Scientist: The binder covers a patch of helices and loops on a TlpA family protein disulfide reductase from Leifsonia. It is a nanobody, numbered sequentially along its chain.

The target sequence is MPNNKPALFYFFTASCSSCVTGAKSVGAGVAKAGSGVQAVAVDLDPGEPVNIINGFMQDVGNPPLSVVRDDGTLLKRFNVDALGLTMVLDRAGRVVYRGVDPSAAQTAQAIAAAGS

The starting binder is QVQLQESGGGLVQPGGSLRLSCAASGRIDSDSGMSWFRQAPGKEREFVAVAHSGRDRTFYADSVQGRFTVSRDDAKNTVYLQMNSLKPEDTAVYYCAILDYKNLPELLRYWGQGTQVTVSS

What does that patch offer?

Colleague: The target has a polar stretch from Thr13 to Ser18, hydrophobic side chains such as Ile52, Leu75 and Leu83, and the acidic Asp45 and Asp59. All structures and outcomes here are computed, with each mutation's effect inferred from the predicted interface rather than measured.

Scientist: What happens with tryptophan in place of the binder's Asp31, in CDR1?

Colleague: Predicted binding is essentially unchanged. Asp31 hydrogen-bonds to the target's Ser17 and Ser18, while tryptophan finds no lasting partner. The binder's Tyr101 also loses the target's Thr13 and Ser15, though its Arg57 settles against the target's Asp59. The contacts don't explain why the losses cost so little. The starting design remains the baseline.

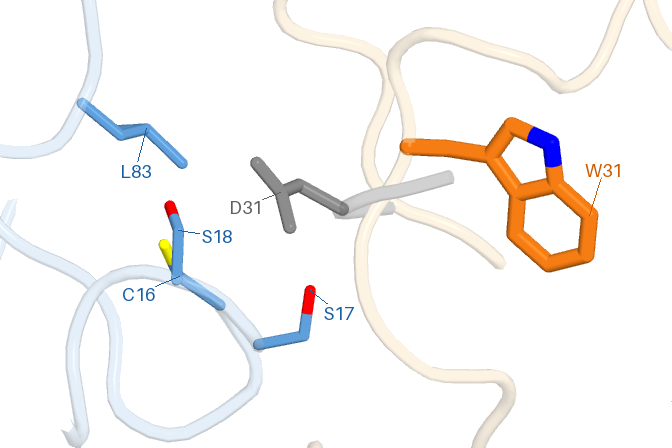
Tryptophan in place of Asp31 near the target's Ser17 and Ser18, with the old side chain gray, the new one orange and target residues blue. Throughout, dashed lines are the polar contacts of just the one model drawn; the text follows the consensus of the predictions, so the two can differ.

Scientist: And serine in place of Leu107, in CDR3?

Colleague: That is predicted to weaken binding. Leucine rests against the target's Leu75, a hydrophobic contact that small, polar serine probably cannot supply. The variant has no reliable placement on the target.

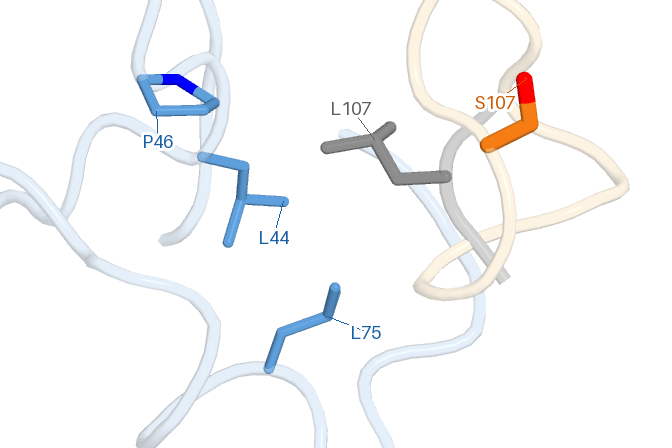
Serine in place of Leu107, overlaid on the baseline pose near the target's Leu44, Pro46 and Leu75.

Scientist: Suppose isoleucine stands in place of Gly33, in CDR1, and leucine in place of Tyr101, in CDR3.

Colleague: This design is a far poorer predicted binder. Gly33 grazes the target's Ser15, while Tyr101 hydrogen-bonds to Thr13 and Ser15 and lies against Leu83. Isoleucine adds bulk and leucine cannot make those bonds, but with the pose uncertain, either could be responsible.

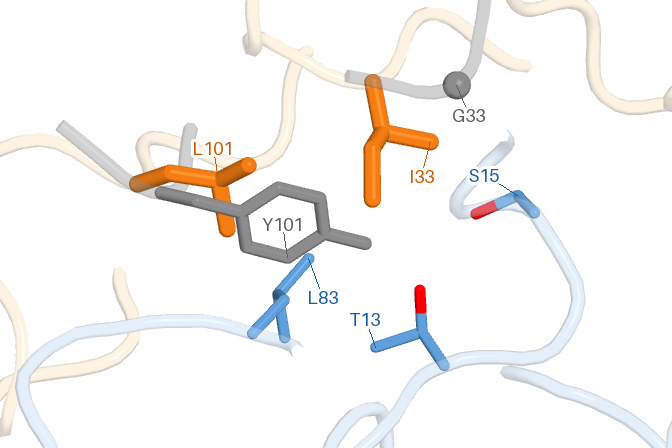
Isoleucine in place of Gly33 and leucine in place of Tyr101, with the target's Thr13, Ser15 and Leu83.

Scientist: What about valine in place of Phe59, in CDR2, with methionine in place of Leu104, in CDR3?

Colleague: Predicted binding holds about level, so the baseline stays. Valine keeps phenylalanine's contact with the target's Ile52 but loses Gly55. Methionine covers the target's Asp81, Ala82 and Leu83, as leucine does, and adds Val80. Elsewhere, the binder's His52 gains the target's Cys16, and its Tyr60 loses a backbone hydrogen bond to Asn51. Gains and losses may cancel.

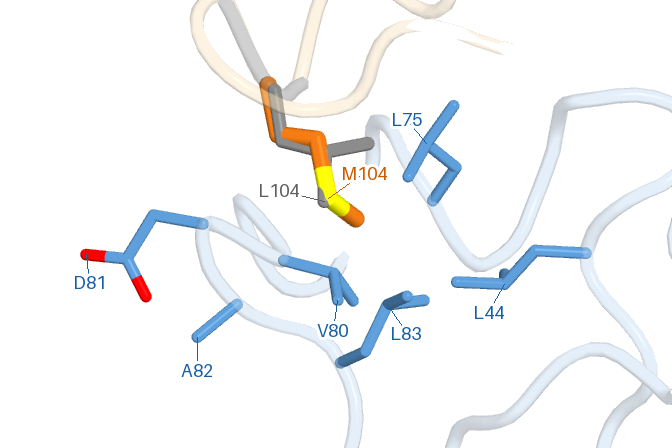
Methionine in place of Leu104, beside the target's Val80, Asp81, Ala82 and Leu83.

Scientist: How does tyrosine in place of Gly33 fare?

Colleague: It makes a poorer predicted binder, with no dependable pose. Glycine sits near the target's Ser15 without a side chain, so I infer there is little room for a ring.

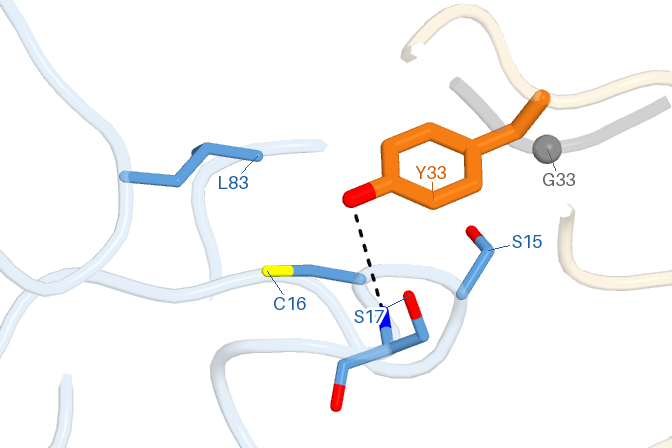
Tyrosine in place of Gly33, near the target's Ser15, Cys16 and Ser17.

Scientist: Take arginine in place of Pro105, in CDR3.

Colleague: Binding is predicted to weaken. Proline leans on the target's Leu75 and restricts the loop's backbone. Flexible, charged arginine may serve neither role, though its placement is too uncertain to tell.

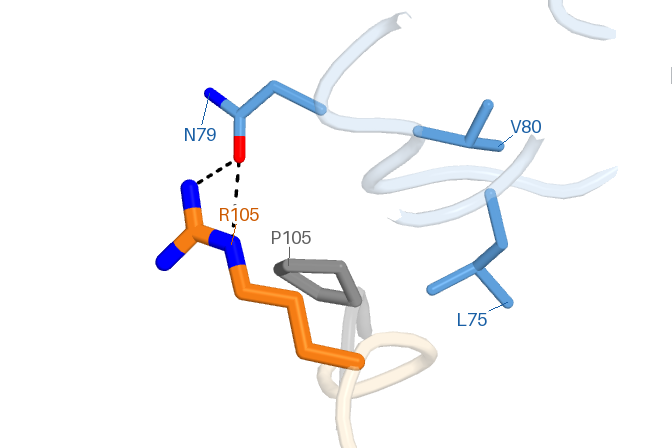
Arginine in place of Pro105, near the target's Leu75, Asn79 and Val80.

Scientist: And valine in place of Leu107?

Colleague: That is a poorer predicted binder too, and its pose is unresolved. Valine is hydrophobic but shorter than leucine. Taken with serine, it suggests that reach toward the target's Leu75 matters here.

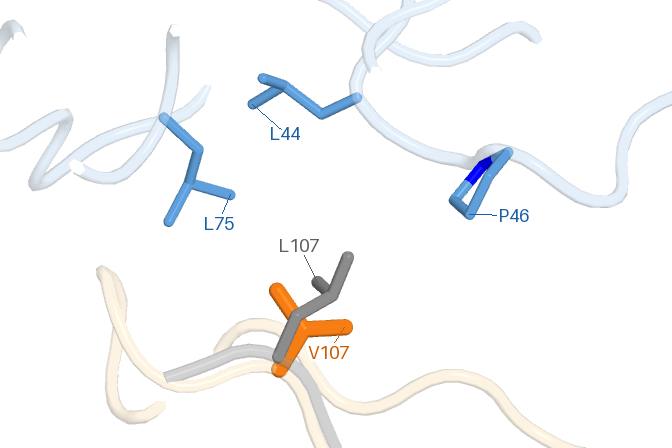
Valine in place of Leu107, near the target's Leu44, Pro46 and Leu75.

Scientist: What comes of leucine in place of His52, in CDR2, with arginine in place of Lys102, in CDR3?

Colleague: The pair is predicted to strengthen binding and becomes the baseline. Leucine touches the target's Ser15 as histidine does, and neither residue at 102 holds a steady contact. New backbone-to-backbone hydrogen bonds join the binder's Asp31 to the target's Ser17, and its Gly33 to Ser15. Leucine might let CDR1 settle closer, but neither mutation is examined alone.

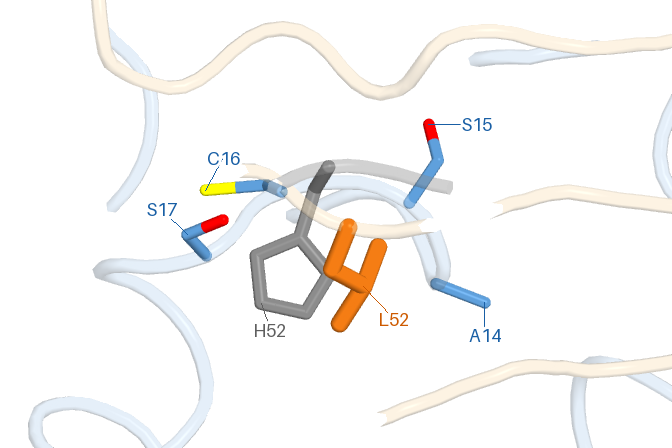
Leucine in place of His52, beside the target's Ala14, Ser15, Cys16 and Ser17.

Scientist: On that baseline, what about alanine in place of Asp31 and phenylalanine in place of Leu107?

Colleague: Together they are predicted to weaken binding. Asp31 touches the target's Cys16 and hydrogen-bonds to Ser17 and Ser18, whereas alanine only skims that stretch. Leu107 now lies against the target's Leu44, and phenylalanine extends this to Asp45 and Pro46. The lost bonds may matter, but tryptophan loses bonds at 31 without a clear cost, so the ring could also be responsible.

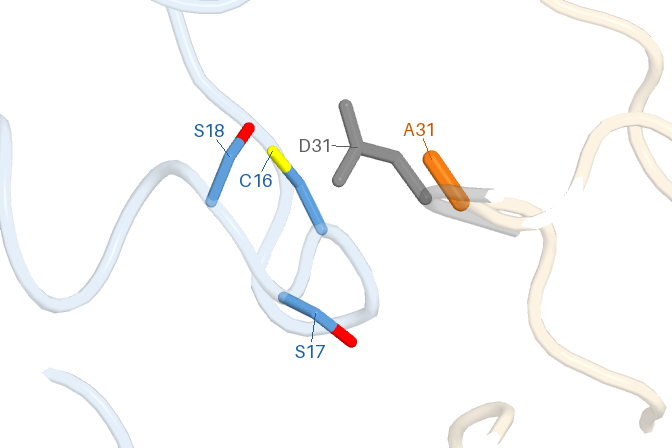
Alanine in place of Asp31, near the target's Cys16, Ser17 and Ser18.

Scientist: Consider isoleucine in place of Asp31, with valine in place of Phe59.

Colleague: The result is a poorer predicted binder. Isoleucine makes no persistent contact. Phe59 spans the target's Ile52, Gly55, Phe56 and Asp59, while valine reaches only Asn51 and Ile52. The binder's Ser53 and Tyr101 also lose hydrogen bonds, though its Arg57 gains the target's Gly55. Both positions have changed before without evident harm, so the cost may depend on the combination or the new baseline.

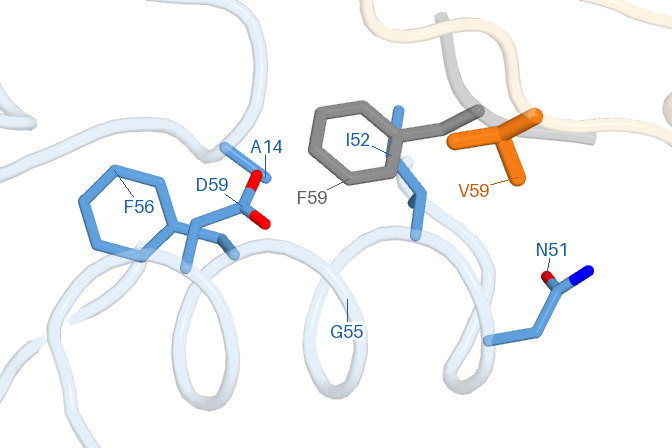
Valine in place of Phe59, facing the target's Asn51, Ile52, Gly55, Phe56 and Asp59.

Scientist: How about glutamate in place of Tyr101, with arginine in place of Pro105?

Colleague: Predicted binding weakens. Glutamate keeps the target's Leu83 but loses Thr13. Arginine keeps Leu75 and turns proline's contact with Asn79 into a hydrogen bond. Elsewhere, the binder's Asp31 loses the target's Ser18 and its Leu99 loses Asp45, despite new contacts at Ser15 and Ser17.

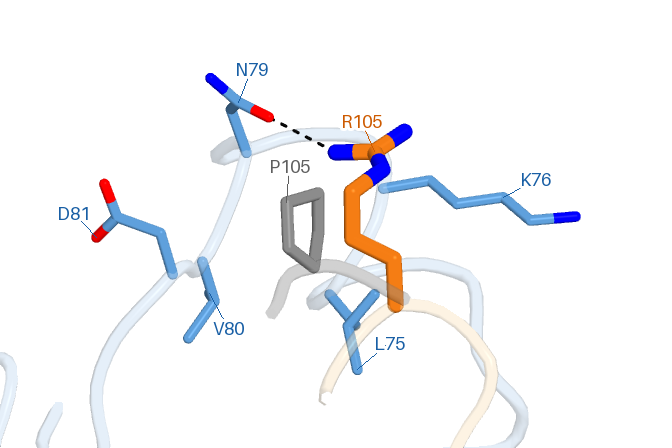
Arginine in place of Pro105, beside the target's Leu75 and Asn79.

Scientist: And glutamate in place of Tyr101 by itself?

Colleague: It too is a poorer predicted binder. The hydrogen bond to the target's Thr13 goes, and the same shifts appear elsewhere, so glutamate suffices to cause them. A negative charge may be unwelcome beside the target's hydrophobic Leu83.

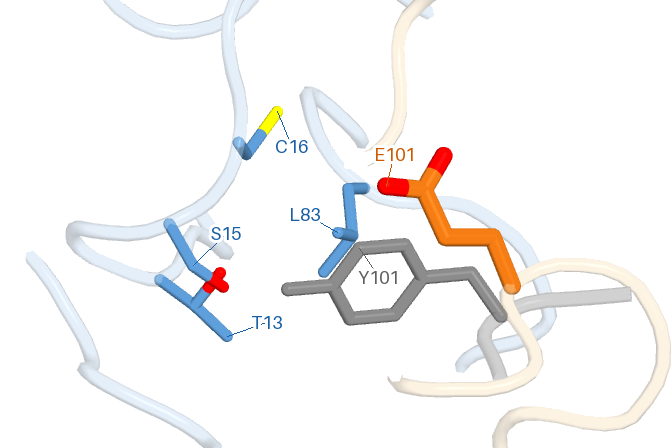
Glutamate in place of Tyr101, near the target's Thr13, Ser15 and Leu83.

Scientist: What does aspartate in place of Ser32, in CDR1, do?

Colleague: It is predicted to weaken binding sharply, leaving no trustworthy pose. Serine only brushes the target's Ser15, so contacts don't explain this. The charge might disturb the loop between the binder's Asp31 and Gly33, which both bond to the target's backbone.

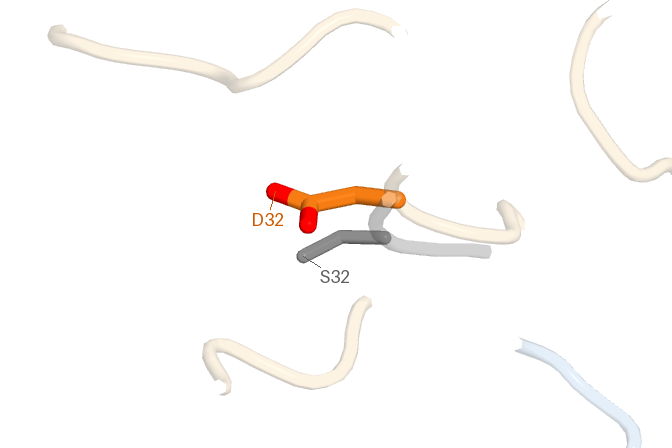
Aspartate in place of Ser32, with no target residue close enough to draw.

Scientist: Then alanine in place of Leu104 and aspartate in place of Arg109, both in CDR3?

Colleague: That design is a much poorer predicted binder, and its placement is unclear. Leu104 covers the target's Asp81, Ala82 and Leu83, and Arg109 forms a salt bridge with Asp45. Alanine offers less surface and aspartate would probably repel Asp45, but their effects cannot be separated.

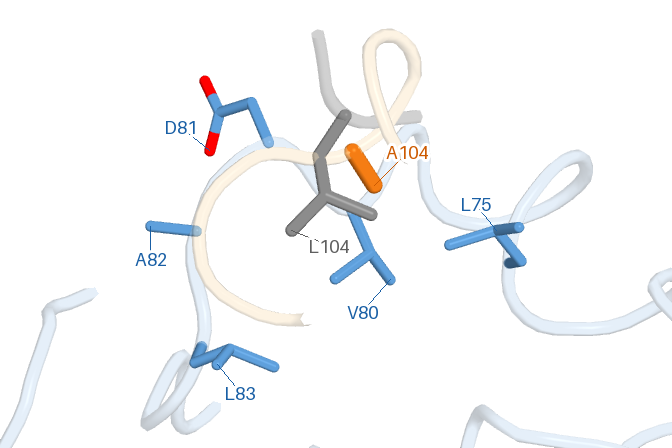
Alanine in place of Leu104, overlaid on the baseline pose near the target's Asp81, Ala82 and Leu83.

Scientist: What about tryptophan in place of Pro105?

Colleague: Predicted binding weakens greatly, and no convincing pose emerges. Proline nestles against the target's Leu75 and Asn79. Since arginine also fares poorly, proline's compactness or its hold on the loop probably matters.

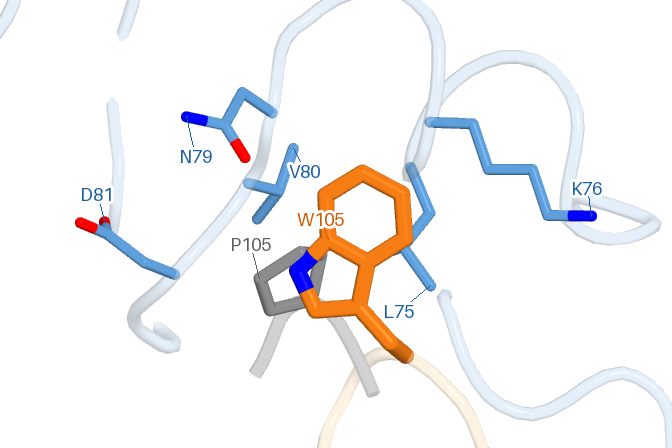
Tryptophan in place of Pro105, near the target's Leu75 and Asn79.

Scientist: And glutamine in place of Tyr101?

Colleague: It leaves predicted binding about the same, and the baseline stands. Glutamine keeps the hydrogen bond to the target's Thr13 and the contact with Leu83. It resembles glutamate in size but is neutral and can donate hydrogen bonds, which suggests those properties matter more than the ring.

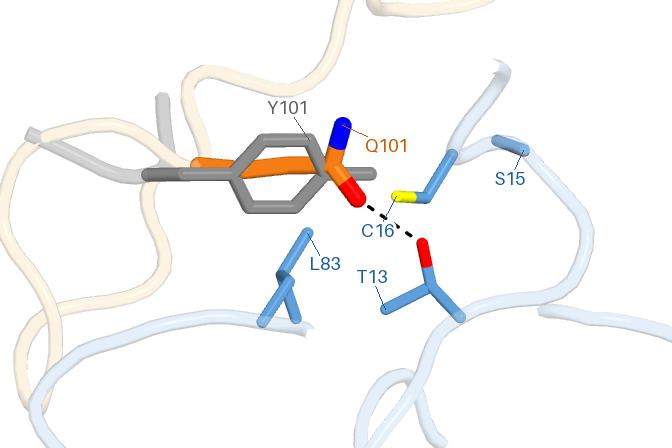
Glutamine in place of Tyr101, beside the target's Thr13 and Leu83.

Scientist: Suppose tyrosine goes in place of both Arg55, in CDR2, and Arg109.

Colleague: That gives a far poorer predicted binder, whose pose is uncertain. Arg55 lightly touches the target's Ser17 and Val20, and tyrosine cannot replace Arg109's salt bridge to Asp45. Both designs lacking that bridge fare badly, which points toward it, but each carries another mutation.

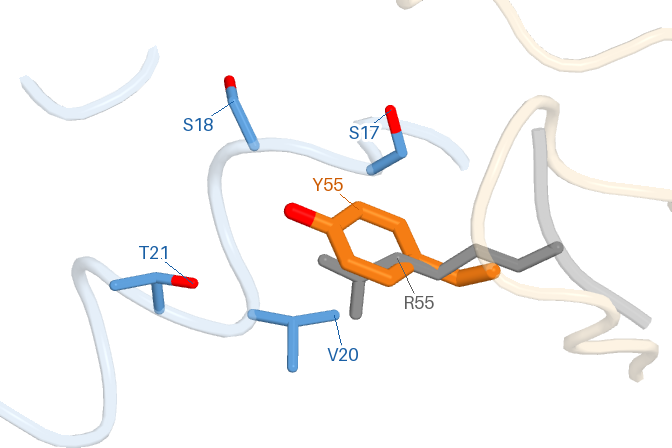
Tyrosine in place of Arg55, near the target's Ser17, Val20 and Thr21.

Scientist: What happens with tyrosine in place of Phe59?

Colleague: It is predicted to strengthen binding greatly and becomes the baseline. The ring still covers the target's Ile52, Gly55, Phe56 and Asp59, and the added hydroxyl hydrogen-bonds to that aspartate. The binder's Asp31 and Arg55 also gain hydrogen bonds to the target's Ser17, which Leu52 now touches. Adding a polar partner without giving up the ring's contacts plausibly explains the gain.

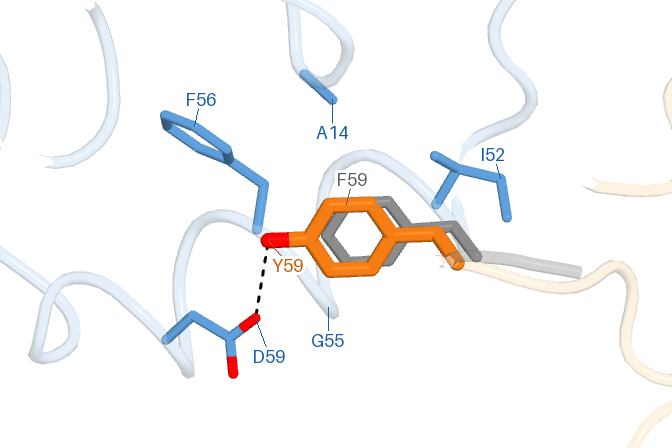
Tyrosine in place of Phe59, facing the target's Ile52, Gly55, Phe56 and Asp59.

Scientist: Which design is best overall?

Colleague: That one, with leucine in place of His52, arginine in place of Lys102 and tyrosine in place of Phe59. It is a far better predicted binder than the start, with a confidently modelled interface.

Its sequence is QVQLQESGGGLVQPGGSLRLSCAASGRIDSDSGMSWFRQAPGKEREFVAVALSGRDRTYYADSVQGRFTVSRDDAKNTVYLQMNSLKPEDTAVYYCAILDYRNLPELLRYWGQGTQVTVSS

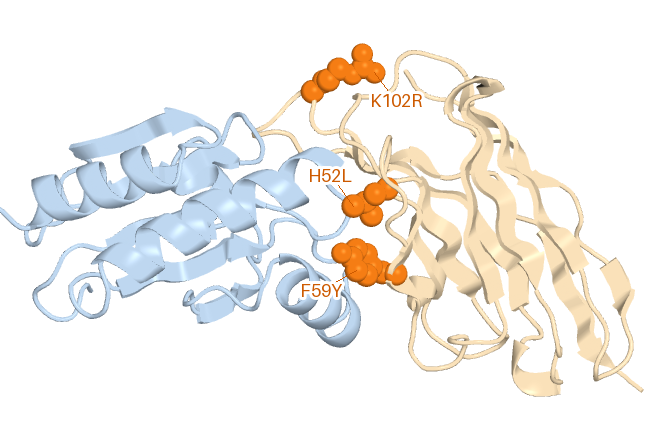
The whole final complex, with the target pale blue, the binder pale orange and side chains that differ from the start as orange spheres.

Scientist: So what does this target want from a binder?

Colleague: The predictions favor tyrosine at binder position 59, lying on the target's helix and bonding to Asp59, which the binder's Arg57 also pairs with. Along the target's Ser15 to Ser18, they favor the binder's Gly33 and Ser32, with Leu52 supported only alongside Arg102. Asp31 supplies hydrogen bonds there, though its necessity is unclear.

In CDR3, they favor a neutral hydrogen-bonding residue at 101, tyrosine or glutamine, facing the target's Thr13. Leucine or perhaps methionine at 104, proline at 105 and leucine at 107 suit the hydrophobic surface formed by the target's Leu44, Leu75 and Leu83. Arg109 appears worth keeping opposite the target's Asp45. The predictions argue against bulk at binder positions 33 and 105, negative charge at 32 and 101, and shorter side chains at 107.